The target is the tryptophan synthase alpha chain from Candidatus Kryptonia.

Target sequence: MNRIEKVLNQKKKLFIPYITPEFPVKGVTLPLLEALVDAGSDMIEMGIPFSDPIADGPTIQHSSYVALKNGVNLKKIFSLVAEFRKNYSTPLILMGYINSILAWGLEKFICEAVSSGVDGLIVADLPVEEADELIRVSQDFKFSNIFLVAPTSSDERIKMISEKSTHFVYCVSVTGVTGEREDFGGEEFENFMRRVKANSKKPYVVGFGISKREHVMRAWQWADGVVVGSALIKQLFGVEDISKCVKIAYEFINELKNGLVEAKG

Starting minibinder sequence: SRDIVEDLITIHFLMFGFDFDIIKRINELFFDESLEAAIRYLRRVHNSGATPEFVRYLRAQHRYYQRLLARERQ

Nothing here is measured; every structure and every effect on binding is a computed prediction.

Problem: Does Asp19Glu/Leu68Ala make the binder–target association less stable than in the starting design?

Solution: No, the predicted association becomes more stable, and both changes are kept. The binder's loop residue 19 still only grazes the target around Gly176. Shortening residue 68 in helix 4 removes its contact with target Glu130, which now accepts a hydrogen bond from binder Tyr64. Binder Glu53 and Phe54 also meet target Ile54. Either change could be responsible.

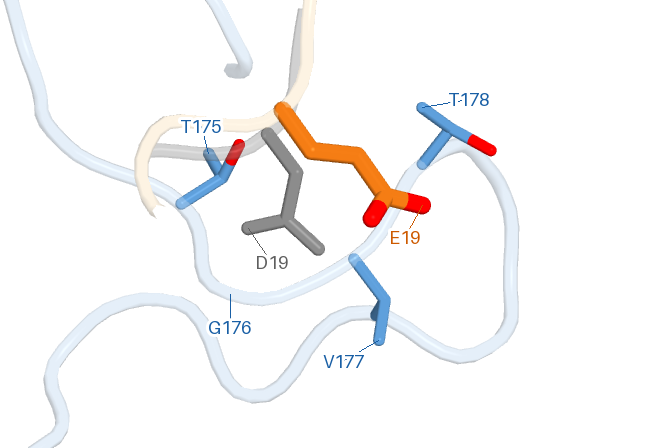
Asp19Glu beside target Thr175, Gly176, Val177 and Thr178, with the old side chain gray, the new one orange and the target blue. Dashes in these pictures mark polar contacts in a single prediction; the text follows the consensus of the predictions, so the two can differ.

Problem: Is the binder worse after Asp3Glu/Ala50Ser/Glu53Phe than the best design so far?

Solution: No, it is predicted to bind better, and all three changes carry forward. Binder Glu53 sits near the like charge of target Asp52, whereas Phe53 rests against target Asp52, Ile54 and Gln61, plausibly trading repulsion for packing. Binder Glu3 adds a hydrogen bond to target Ser154, and Ser50 brushes the target near Gly57, so the credit may be shared.

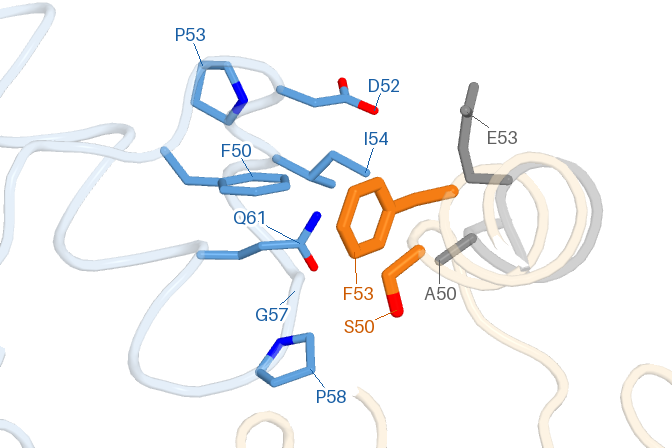
Glu53Phe and Ala50Ser near target Asp52, Ile54, Gly57, Pro58 and Gln61.

Problem: Could I trouble you to assess whether Ile4Tyr/Phe18Arg makes a better or a worse binder?

Solution: A far worse binder, by prediction, so the variant is dropped. Beforehand, Ile4 in binder helix 1 lies against target Pro127 and Glu129, and the backbone of loop residue Phe18 hydrogen-bonds to target Thr175. The variant cannot be placed reliably on the target, leaving no new contacts to explain the loss.

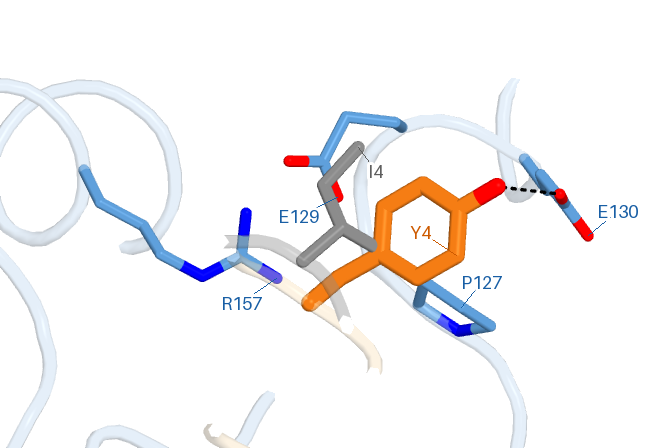
Ile4Tyr with target Pro127, Glu129, Glu130 and Arg157.

Problem: Is Glu19Ser/Gly49Pro an upgrade?

Solution: No, more of a predicted sidegrade, and it is not kept. Both positions lie in binder loops. Residue 19 shifts its faint contact from target Thr175 and Gly176 to Gly179, while residue 49 stops grazing target Ile54. Such marginal contacts seem to matter little.

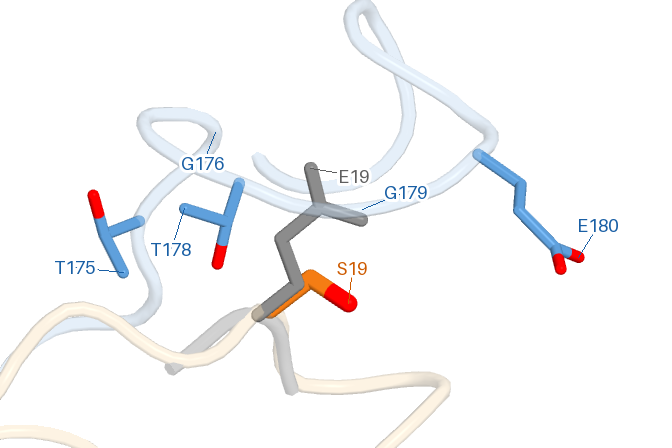
Glu19Ser near target Thr175, Gly176 and Gly179.

Problem: How does Tyr64Arg look for binding?

Solution: Unremarkable, with modelled binding about the same, so Tyr64 stays. Its hydrogen bond to target Glu130 becomes a salt bridge in the variant. The cost of drawing charges out of water may offset their attraction.

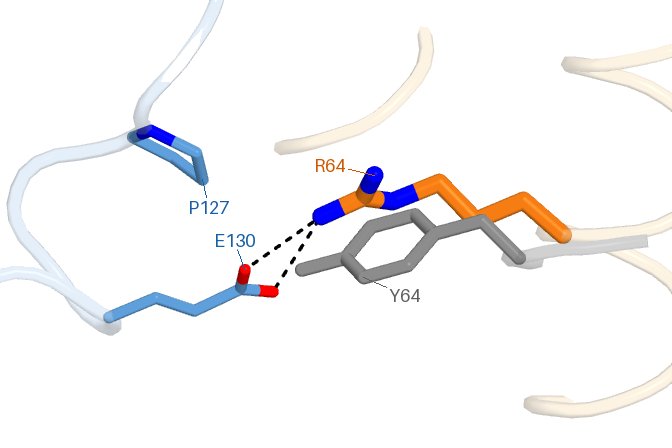
Tyr64Arg with target Pro127 and Glu130.

Problem: Does Tyr57His make the association less stable?

Solution: No, computed stability is about the same, and the change is set aside. Neither ring at this helix 4 position holds a lasting contact with the target.

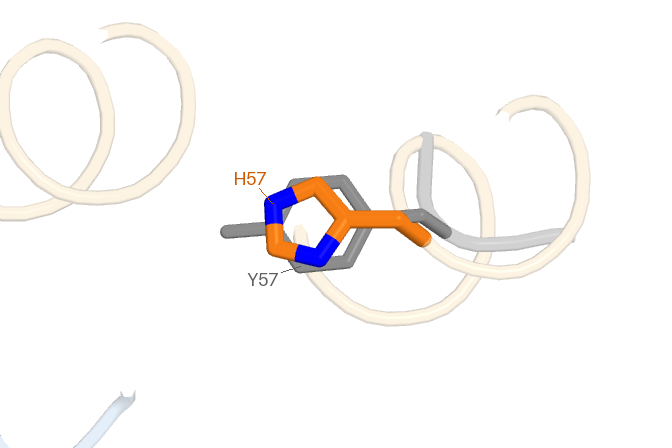
Tyr57His, with no target residue near enough to draw.

Problem: Is the binder worse after Ile4Leu/Glu6Arg than the best design so far?

Solution: Yes, it is predicted to bind far worse and is discarded. Binder Leu4 retains the contacts with target Pro127 and Glu129. Arg6 stays against target Thr152 and adds a hydrogen bond to its backbone, while binder Phe53 loses target Gln61. These small shifts hardly explain so large a drop.

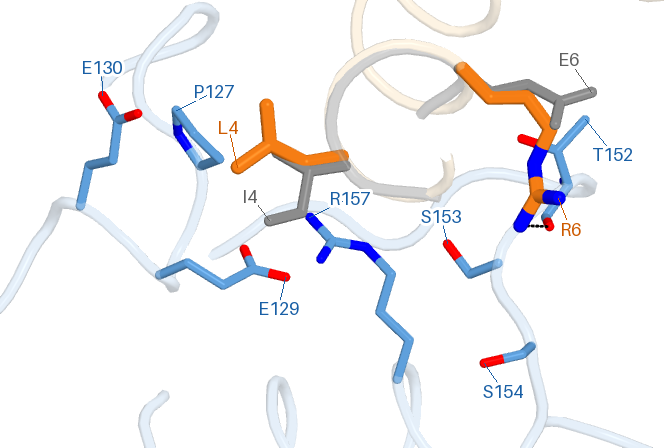
Ile4Leu/Glu6Arg with target Pro127, Glu129, Thr152 and Arg157.

Problem: Would you judge whether Ser50Asp makes a better or a worse binder?

Solution: Neither; it stays comparable in the prediction, and Ser50 remains. In place of serine's light touch, Asp50 hydrogen-bonds to target Thr59 and leans on Ile60. However, binder Phe16 and Phe54 lose target Pro58, and Phe53 loses target Gln61, perhaps cancelling the gain.

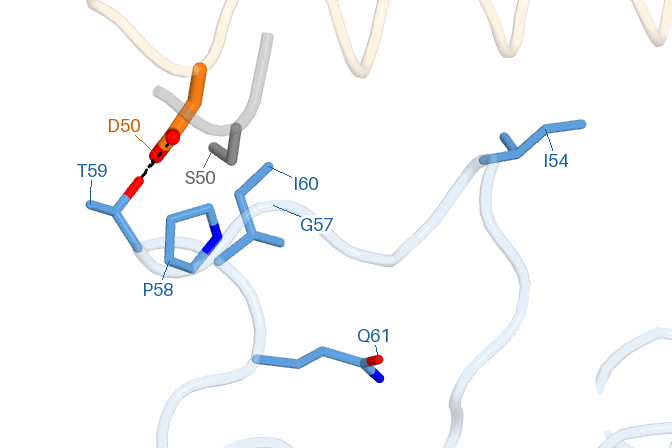
Ser50Asp beside target Pro58, Thr59, Ile60 and Gln61.

Problem: Is Phe16His/Tyr57His/Tyr64Arg an upgrade?

Solution: Yes, a predicted upgrade, and it becomes the best design so far. In helix 1, Phe16 touches target Pro58, Ile60 and Gln61; the smaller, more polar histidine meets target Phe50 and Pro58. Binder Phe53 also gains Pro58, Arg64 pairs with target Glu130, and His57 stays off the target. Since the changes at 57 and 64 are each neutral alone, His16 is the likeliest cause, though the three may cooperate.

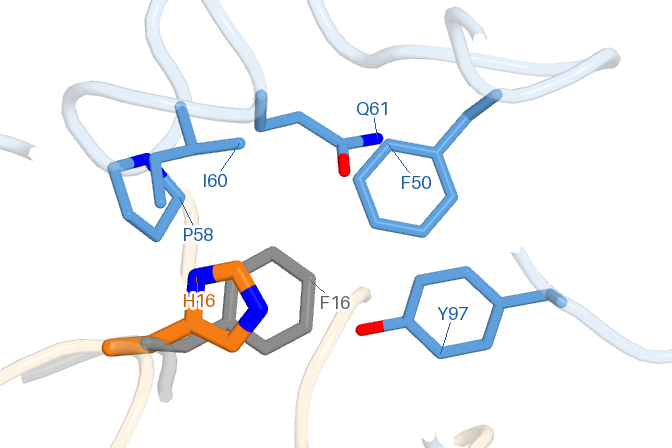
Phe16His among target Phe50, Pro58, Ile60, Gln61 and Tyr97.

Problem: How does Ile23Val look for binding?

Solution: Promising: predicted binding improves, and Val23 is kept. Neither side chain at this helix 2 position steadily touches the target, and binder Leu14 loses target Ser173, so the contacts do not explain the gain.

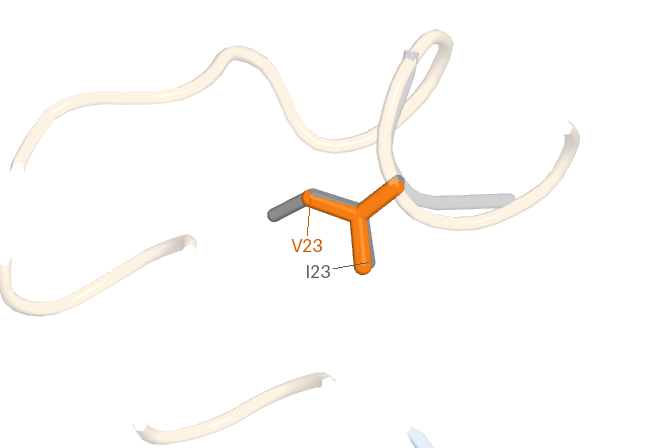
Ile23Val, with no target residue close enough to show.

Problem: Does Met15Asp/Glu19Lys make the association less stable?

Solution: Yes, the modelled association becomes far less stable, and neither change is kept. Binder Met15 reaches from helix 1 to target Met95 and Phe208; the shorter aspartate retains only Phe208. Placing a charge against that nonpolar patch is probably costly. But binder Lys19 also comes against the like charge of target Arg181, and binder Glu3 loses its salt bridge to target Arg157, so the blame is uncertain.

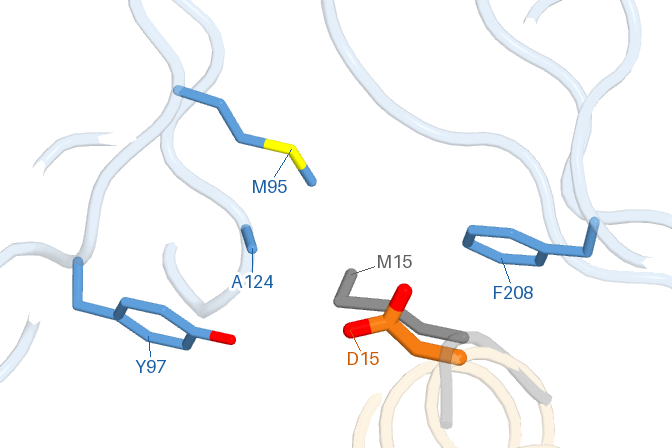
Met15Asp with target Met95, Tyr97, Ala124 and Phe208.

Problem: Is the binder worse after Leu8Ile/Ser50Ala/Arg64Ser than the best design so far?

Solution: Yes, it is expected to bind worse, so we leave it. Binder residue 8 keeps target Pro127 but loses Asp125, Ser64 gives up the salt bridge to target Glu130, and binder Met15 slips off target Met95. Ala50 touches target Gly57 just as serine does. Any of the losses could contribute.

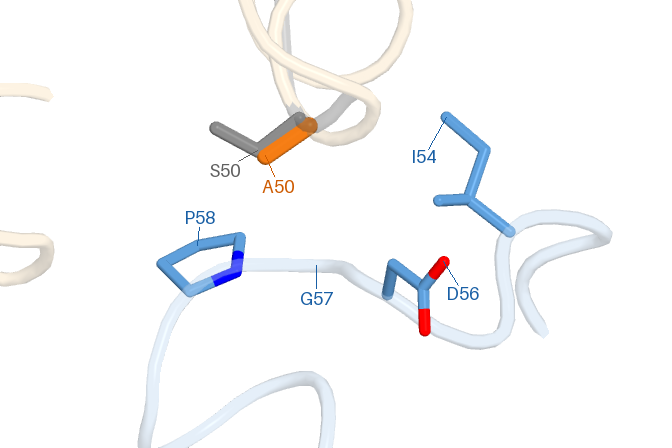
Ser50Ala near target Ile54, Asp56, Gly57 and Pro58.

Problem: Could you assess whether Lys24Asn/Ser50Asn makes a better or a worse binder?

Solution: A worse binder, as computed, and it is not adopted. Asn50 adds contact with target Ile54 and a hydrogen bond to target Gln61. In helix 2, however, Asn24 forfeits lysine's salt bridge to target Glu188 and only skims Thr152, while binder His16 trades target Pro58 and Ile60 for Phe50. These losses may outweigh the additions.

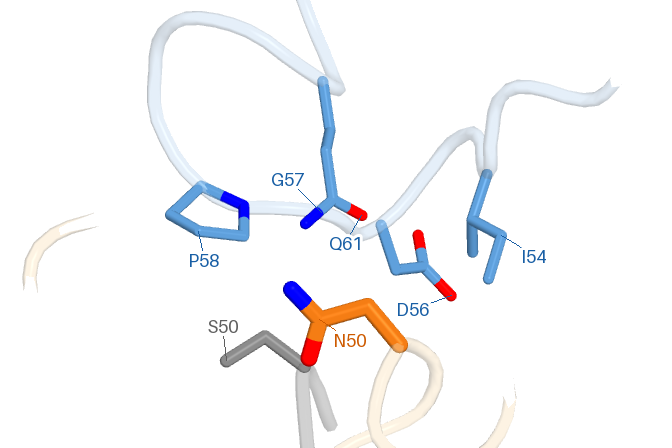
Ser50Asn with target Ile54, Gly57 and Gln61.

Problem: Is Asp21Ser/Gln61Lys/Arg64Lys an upgrade?

Solution: No, the prediction is a sidegrade, and the best design so far stands. Ser21 removes a negative charge near target Glu188, binder residue 61 has no lasting target contact either way, and Lys64 preserves the salt bridge to target Glu130. Lysine appears able to stand in for arginine.

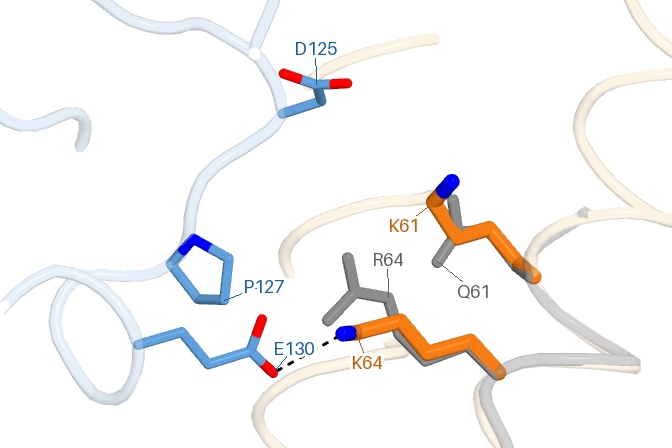
Arg64Lys and Gln61Lys with target Asp125, Pro127 and Glu130.

Problem: How does Ile4Leu/Phe54Trp look for binding?

Solution: Poor; predicted binding deteriorates sharply, and the variant is dropped. Leu4 still meets target Pro127 and Glu129, and the larger Trp54 spreads from target Pro58 to Gly57 as well. Binder Met15 and His16 lose target Met95 and Ile60 respectively, and binder Glu3 loses its salt bridge. Leu4 now features in two steep declines, which casts suspicion on it without isolating it.

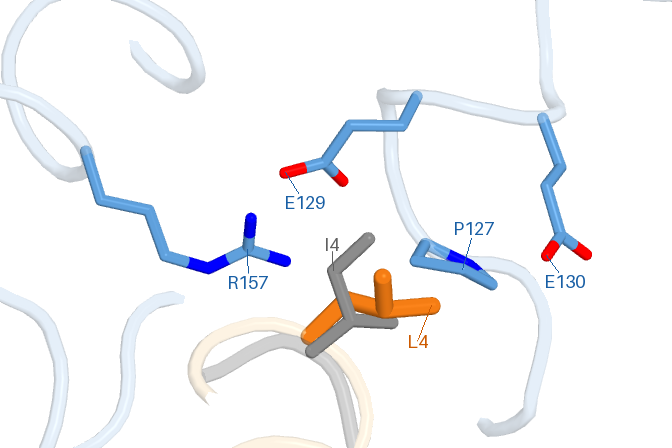
Ile4Leu beside target Pro127, Glu129, Glu130 and Arg157.

Problem: Does Glu19Pro make the association less stable?

Solution: No, predicted stability is about the same, and Glu19 stays. Proline rests on target Thr178 instead of grazing Gly176. Binder Glu3 loses its pairing with target Arg157, but binder Asp21 escapes the like charge of target Glu188, possibly an even trade.

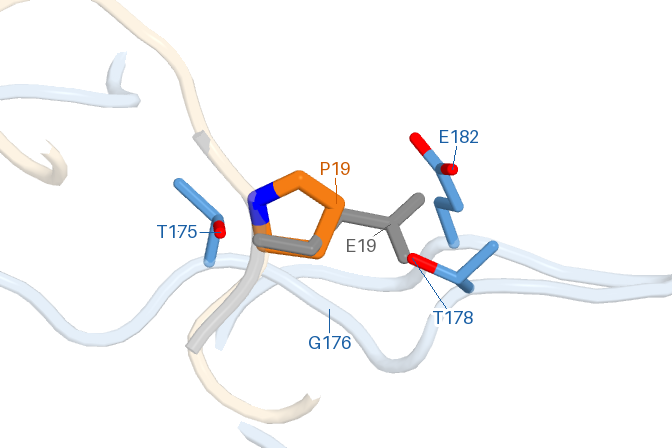
Glu19Pro near target Thr175, Gly176 and Thr178.

Problem: Is the binder worse after Asp21Ser than the best design so far?

Solution: No, it is modelled to bind about the same, and the change is not kept. Serine removes the like-charge encounter with target Glu188 and makes no lasting contact itself. That repulsion is presumably mild, perhaps because binder Lys24 pairs with the same glutamate.

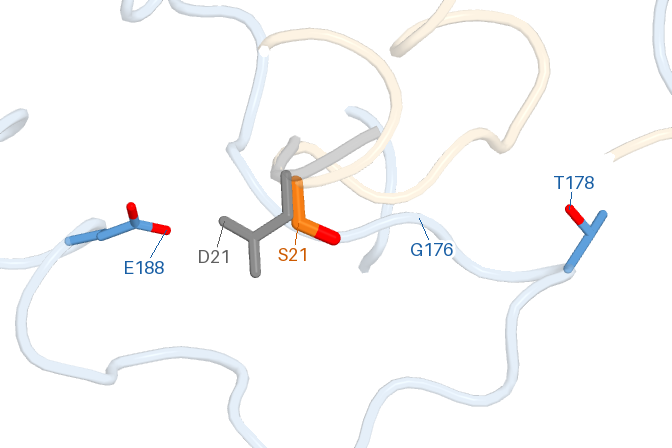
Asp21Ser with target Gly176, Thr178 and Glu188.

Problem: May I ask whether Ile4Val makes a better or a worse binder?

Solution: Neither; predicted binding stays comparable, and Ile4 remains. Valine holds target Pro127 and Glu129, although binder Met15 loses target Met95. Like isoleucine, and unlike leucine or tyrosine, valine branches at its first side-chain carbon, a shape this site may prefer.

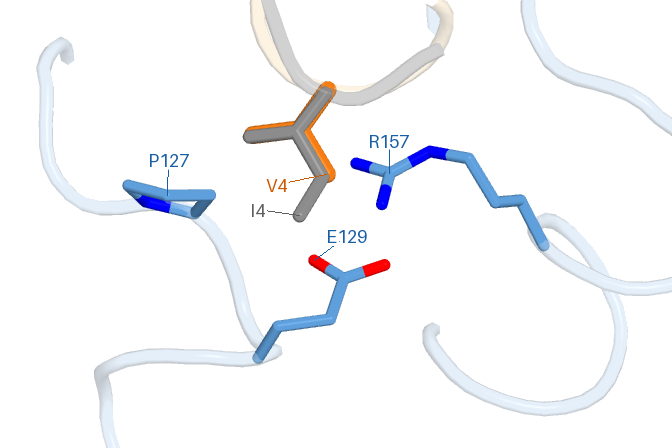
Ile4Val with target Pro127, Glu129 and Arg157.

The best design overall carries Asp3Glu/Phe16His/Asp19Glu/Ile23Val/Ala50Ser/Glu53Phe/Tyr57His/Tyr64Arg/Leu68Ala and is predicted to bind far better than the start, with a confidently modelled interface.

Final sequence: SREIVEDLITIHFLMHGFEFDIVKRINELFFDESLEAAIRYLRRVHNSGSTPFFVRHLRAQHRRYQRALARERQ

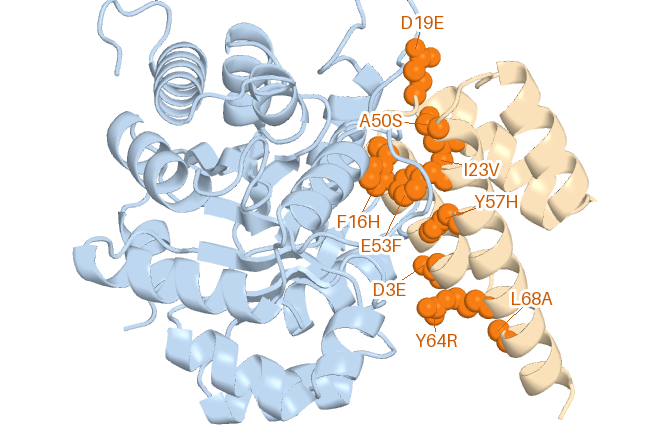
The final complex, with the target pale blue, the binder pale orange and side chains that differ from the start as orange spheres.

What, then, does this target want? The predictions favor a nonpolar face on binder helix 1: isoleucine or valine at 4 against target Pro127, Leu8 beside it, Ile11 and Leu14 on target Val172, and Met15 on target Met95 and Phe208. Alongside, the binder's polar Glu3, Asp7 and Thr10 hydrogen-bond to the target stretch from Thr152 to Ser154, with the acids also pairing with Arg157. Positions 7, 10, 11 and 14 are never varied, so their roles rest on modelled contacts alone.

Around target Pro58, the favored binder offers His16, Ser50 and phenylalanines at 53 and 54. It meets target acids with positive side chains: Lys24 for Glu188, Arg56 for Asp52, and arginine or lysine at 64 for Glu130. Binder positions 19 and 21 look more tolerant. Although the evidence comes from combined changes, the predictions argue against leucine or tyrosine at 4, an acid at 15 or 53, and short neutral side chains at 24 or 64.